Target: PrcB C-terminal, from Mesonia (possibly one domain of the protein).

Target sequence: MKNLVYICLAIVMFSCNSAKNNENITINLISKGDLYGDGAEGIEEQQTVIDNQQDWNALFEKININEKSAATSFISIDFNKQMLLAIFDKQRTTGGHAISIVESVEAKNKVTFKYKITHPDGLATMVMTQPFYLATIAKTEKEIVFEEVK

Starting binder, 94 residues: SEEEAEKKLEEIAKEILKKAPDNFKETYKIHYKKYKDDPERLNAIILAGAMQHMLQENKEALEKGLKKYGVTLEEVQQMSLKEFMEFMKKVVSQ

Every structure below is modelled, and every gain, loss or neutral result is a computed estimate rather than a measurement.

## Candidate 1: N23H/M85K

The first candidate changes two binder residues of the starting design. Asn23, on helix 2, hydrogen-bonds through its side chain to the backbone of the target's Ile77 and lies against Ile77 and Asp78. Met85, on helix 6, has no steady target contact.

The pair is predicted to bind more tightly and becomes the current lead. His23 still covers Ile77 and Asp78, adds Ser76, and hydrogen-bonds to Ser76 through its own backbone. Lys85 still touches nothing steadily. The broader contact of the larger His23 may help, but the two changes are not tested apart.

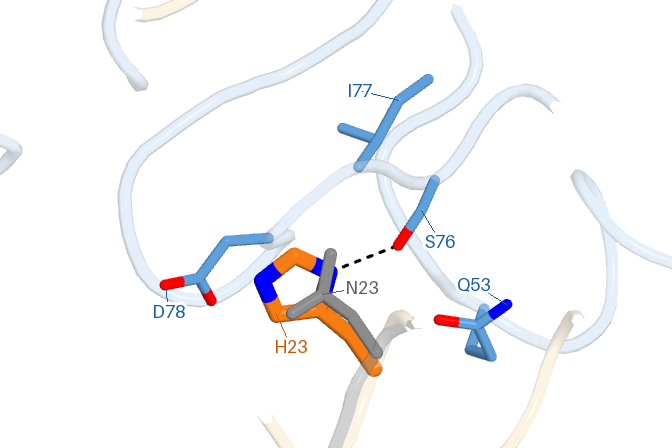
Close-up of N23H, with the old side chain in gray, the new one in orange and target residues Gln53, Ser76, Ile77 and Asp78 in blue. Throughout, dashed lines are the polar contacts of just the one model drawn; the discussion ignores those that don't recur across predictions.

## Candidate 2: I30E

Ile30 sits on helix 2 of the binder, its nonpolar side chain against the target's Asn57. This change puts a negatively charged glutamate there.

Predicted binding is severely reduced, and the lead stays as it was. The model no longer places the complex reliably, so no new contacts can be read. A likely reason is charge: the target's Glu61 is close by, and a second acid would be repelled by it.

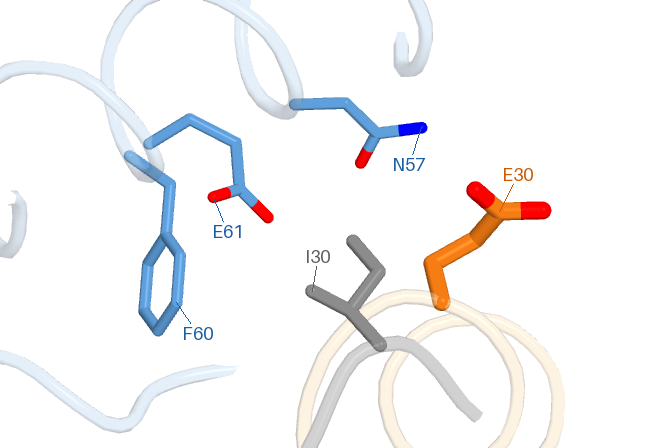
Close-up of I30E with target residues Asn57, Phe60 and Glu61.

## Candidate 3: I12Y

On helix 1, the binder's Ile12 rests against Val5 and Cys8 of the target. The change swaps it for the larger, aromatic tyrosine.

Predicted binding is essentially unchanged, and the change is not carried forward. Tyr12 keeps Val5 and trades Cys8 for Leu9, while Gln77 of the binder loses its hydrogen bond to the backbone of the target's Ile30. One nonpolar contact replacing another probably accounts for the small effect.

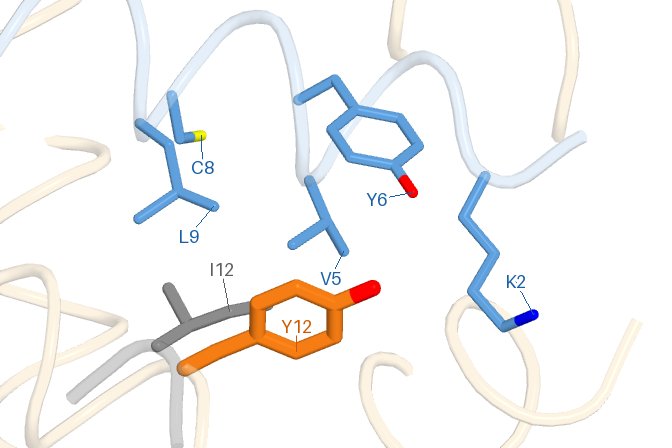
Close-up of I12Y with target residues Lys2, Val5, Tyr6, Cys8 and Leu9.

## Candidate 4: R41G/Q52Y

Both changes fall on helix 3. The binder's Arg41 forms a salt bridge with the target's Glu67; glycine has no side chain to replace it. Gln52 touches Ile30 of the target and hydrogen-bonds to its backbone; here it becomes tyrosine.

This candidate ranks far worse than the current lead, which stands. The predicted complex is too uncertain to show what either new residue does. Losing the salt bridge and losing the glutamine's hydrogen bond are both plausible causes, and the pair cannot separate them.

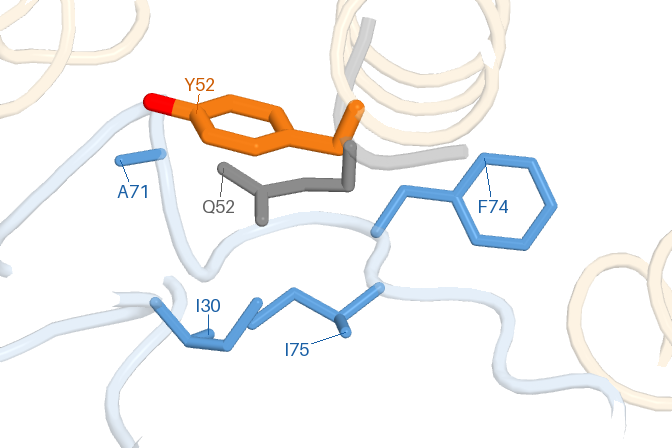
Close-up of Q52Y with target residues Ile30, Ala71, Phe74 and Ile75.

## Candidate 5: I16T/V91Y

Ile16, on helix 1 of the binder, lies against the target's Val12 and becomes the smaller, more polar threonine. Val91, on helix 6, only grazes Leu4 of the target and becomes tyrosine.

The modelled interface improves, and both changes join the current lead. Thr16 has only slight contact with Leu9 and Val12, whereas Tyr91 settles firmly against Leu4. Elsewhere, Glu26 and Thr27 of the binder engage the target's Gln53, while Leu55 and Gln77 lose contacts with Ile30. Tyrosine's larger surface may contribute, though the pair leaves credit unassigned.

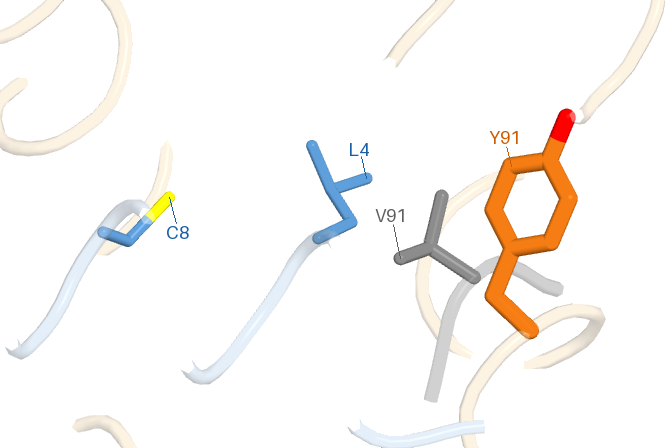
Close-up of V91Y with target residues Leu4 and Cys8.

## Candidate 6: G49Y

Gly49, on helix 3, has no side chain and makes only marginal contact with the target's Phe74. Tyrosine introduces a large aromatic ring at this spot.

The change is predicted to impair binding badly, so glycine remains. No dependable arrangement of the two chains emerges. Size is the likely problem: where a glycine lies this near the target, there may be no room for a ring.

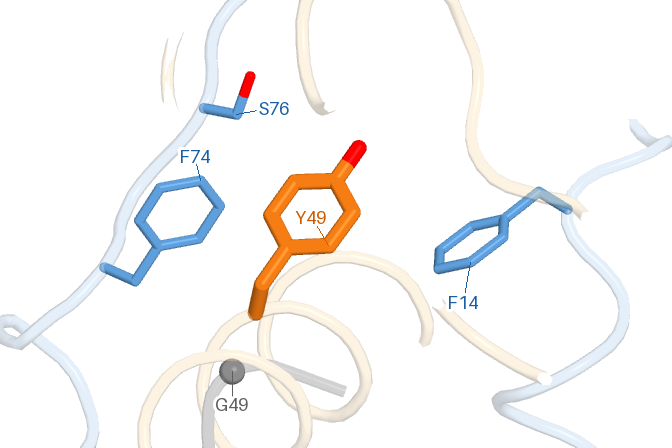
Close-up of G49Y with target residues Phe14, Phe74 and Ser76.

## Candidate 7: F84L

The binder's Phe84, on helix 6, lies against Ala70 of the target. Leucine keeps the position nonpolar but removes the aromatic ring.

This candidate ranks worse than the lead and is set aside. Leu84 still meets Ala70, but Glu26, elsewhere on the binder, loses its contact with the target's Gln53. The smaller side chain perhaps covers Ala70 less fully.

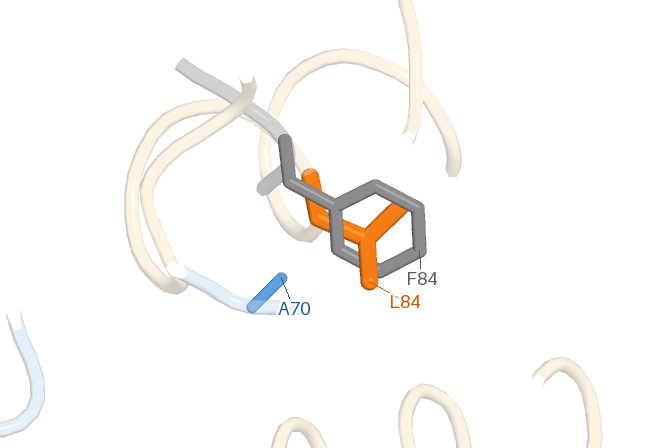
Close-up of F84L with target residue Ala70.

## Candidate 8: E57Y

Glu57 lies on helix 3 and has only a faint contact with the target's Ser18. The change replaces its charge with a bulky aromatic side chain that can still hydrogen-bond.

Predicted binding is reduced, and the lead keeps Glu57. Tyr57 does gain a hydrogen bond to Gln82 of the target, but the whole binder shifts in the model. The larger side chain may fit only at the expense of the earlier placement.

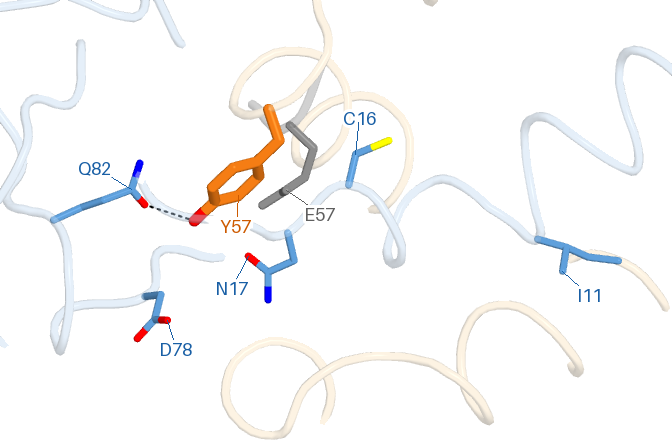
Close-up of E57Y with target residues Ile11, Cys16, Asn17, Asp78 and Gln82.

## Candidate 9: P21I

Pro21 sits in the loop between helices 1 and 2 of the binder, in contact with Phe14 of the target. Isoleucine is also nonpolar, but lacks proline's ring.

The modelled interface deteriorates sharply, and proline stays. The prediction does not settle on a credible complex. Since both residues are nonpolar, the contacts alone do not explain so large a loss.

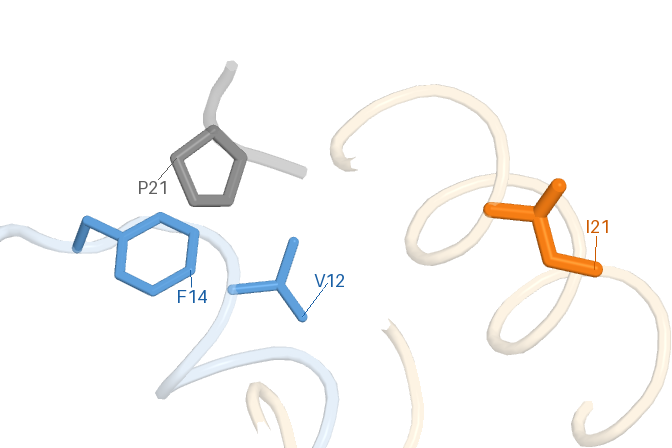
Close-up of P21I, the variant laid onto the earlier design's pose, with target residues Val12 and Phe14.

## Candidate 10: F24R/H53R

Phe24, on helix 2, lies against Phe74 and Ser76 of the target, and its backbone hydrogen-bonds to Ser76. His53, on helix 3, covers the target's Ile11 and Phe14. Both become arginine, which is long and positively charged.

The double change is predicted to bind far more weakly and is dropped. Neither arginine can be placed with confidence. Putting charge against these largely nonpolar surfaces is a reasonable explanation, but the two positions are not tested separately.

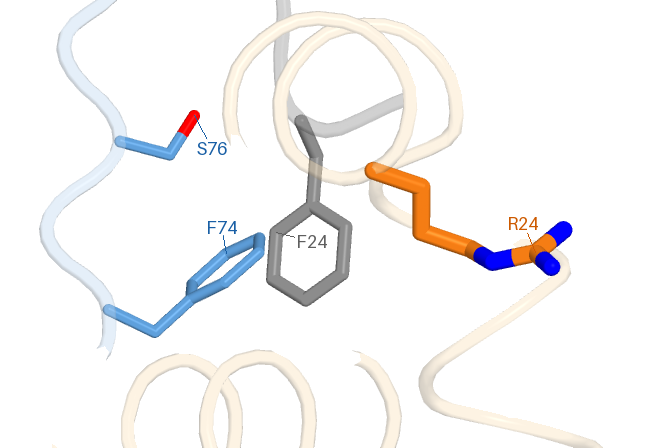
Close-up of F24R, the variant laid onto the earlier design's pose, with target residues Phe74 and Ser76.

## Candidate 11: L81S

Leu81, on helix 6 of the binder, meets the target's Ala70. Serine is smaller and polar.

It ranks far worse, and Leu81 is retained. The model offers no reliable view of Ser81 at the interface. The likely cost is the loss of nonpolar surface beside Ala70.

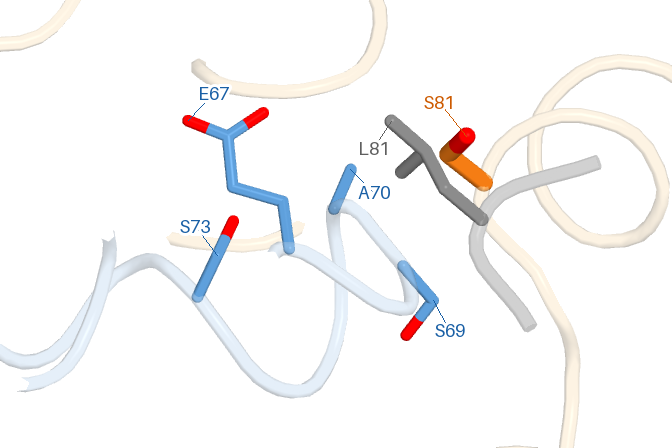
Close-up of L81S with target residues Glu67, Ser69, Ala70 and Ser73.

## Candidate 12: A48L

Ala48, on helix 3, also touches the target's Ala70. Leucine adds nonpolar bulk at the same place.

Predicted binding is greatly reduced, so the lead remains unchanged. The bound arrangement is not resolved with any certainty. Because both residues are nonpolar, excess size is the likelier fault.

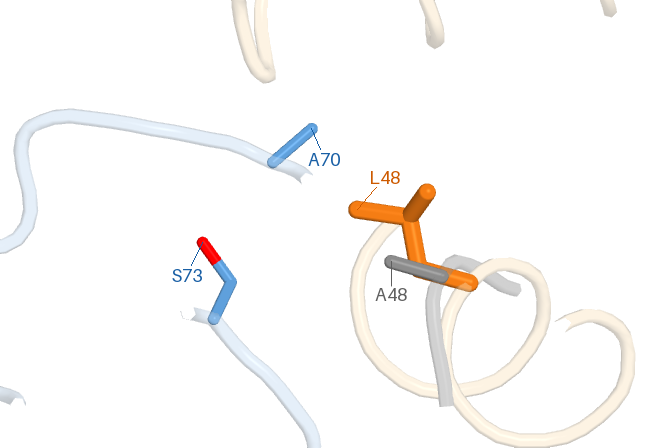
Close-up of A48L with target residues Ala70 and Ser73.

## Candidate 13: A48M

The same alanine, still in contact with the target's Ala70, is now replaced by methionine, which is long and flexible.

This one is also predicted to bind more weakly, though the drop is smaller than with leucine. Met48 reaches both Ala70 and Ala71, and the binder's Ala50 gains contact with Phe14. The extra contacts do not rescue it, again suggesting limited space. Ala48 stays.

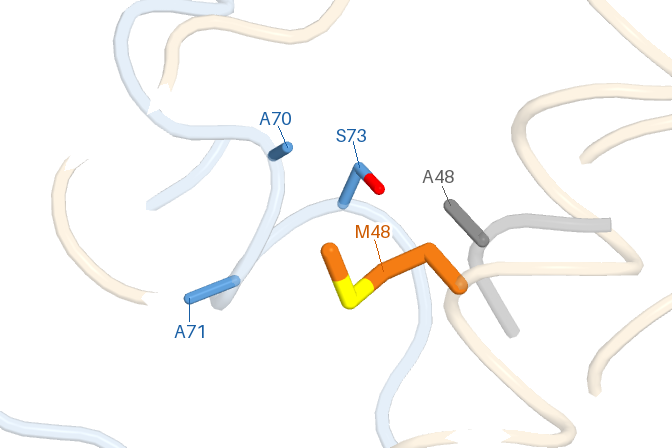
Close-up of A48M with target residues Ala70, Ala71 and Ser73.

## Candidate 14: Q56L/Q77Y

Gln56, on helix 3, lies against the target's Ile30 and hydrogen-bonds through its side chain to the backbone of Ser76; leucine cannot make that bond. Gln77, on helix 5, touches Ala71 of the target and becomes tyrosine.

The pair is predicted to impair binding severely, and both glutamines are kept. No convincing pose is available for either replacement. Loss of the Gln56 hydrogen bond may matter, but Q77Y could be equally responsible.

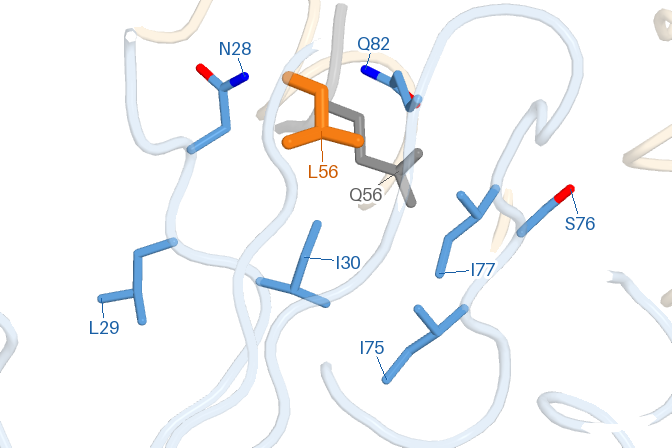
Close-up of Q56L with target residues Asn28, Leu29, Ile30, Ile75, Ser76, Ile77 and Gln82.

## Candidate 15: H31N

His31, on helix 2, lies against Phe60 and Phe74 of the target and hydrogen-bonds to the backbone of Ser73. Asparagine is smaller and not aromatic, but remains polar.

Predicted binding is improved, and H31N enters the current lead. Asn31 keeps the bond to Ser73 and adds one to the side chain of Asn64. Around it, the binder's Thr27 and Ile30 now reach Phe60, and Lys34 hydrogen-bonds to the backbone of Ile65. The additional polar pairing probably helps.

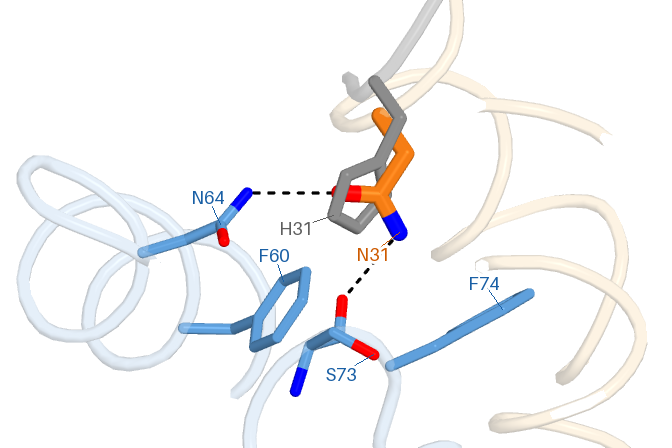
Close-up of H31N with target residues Phe60, Asn64, Ser73 and Phe74.

## Candidate 16: Q52H

Gln52 is changed again, this time alone and to histidine. In the lead, it hydrogen-bonds to the backbone of the target's Ile30 and lies against Ile30 and Ile75.

The candidate ranks far worse, and Gln52 remains. His52 turns to Ala71, bonding to its backbone, and keeps Ile75 but loses Ile30. Thr27 gains a hydrogen bond to Asn57 of the target. The lost Ile30 contacts may outweigh these gains.

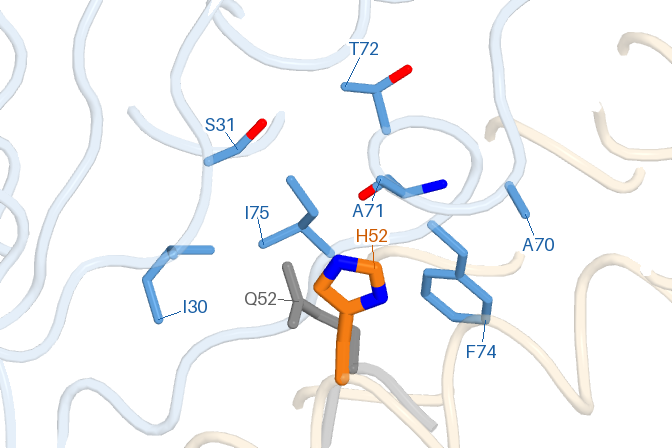
Close-up of Q52H with target residues Ile30, Ser31, Ala70, Ala71, Thr72, Phe74 and Ile75.

## The final design

The best design overall is the lead from candidate 15, carrying N23H, M85K, I16T, V91Y and H31N. It is predicted to bind far more tightly than the starting design, with a confidently modelled interface.

Final binder: SEEEAEKKLEEIAKETLKKAPDHFKETYKINYKKYKDDPERLNAIILAGAMQHMLQENKEALEKGLKKYGVTLEEVQQMSLKEFKEFMKKYVSQ

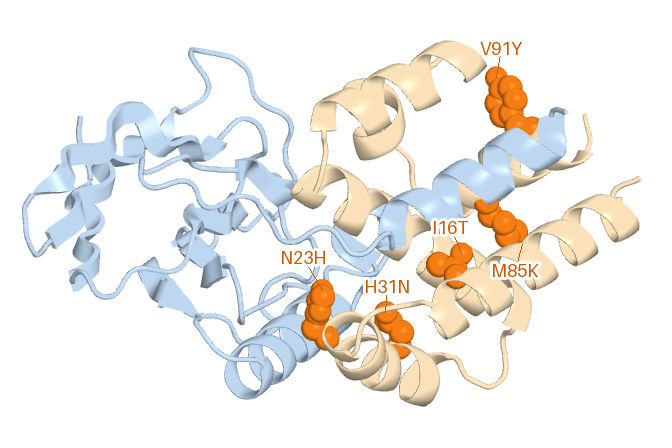
The whole final complex, target in pale blue and binder in pale orange, with side chains that differ from the start as orange spheres.

## What this target wants from a binder

The predictions favor a largely nonpolar interface edged with well-placed polar groups. On helix 2, Phe24 covers the target's Phe14 and Phe74, and Ile30 meets Asn57, Phe60 and Glu61. A negative charge at position 30 is strongly disfavored; arginine at 24 is suspect, though tested only alongside H53R. Position 31 favors a compact polar side chain that reaches Asn64 and the backbone of Ser73.

On helix 3, Gln52 is best kept: both replacements fare far worse, although one came with R41G. Gln56, bonded to the backbone of Ser76, also looks worth keeping, with the doubt left by its paired test. Small residues are favored at 48 and 49, where every larger side chain tried ranks worse. Near Ala70, the predictions favor nonpolar Leu81 and aromatic Phe84, and Pro21 is best left in its loop beside Phe14.

The edges tolerate more. Position 12 accepts isoleucine or tyrosine about equally, and N23H, M85K, I16T and V91Y are favored only as the pairs in which they were tested. Above all, a new contact is not enough: E57Y, A48M and Q52H each gain one and still rank worse.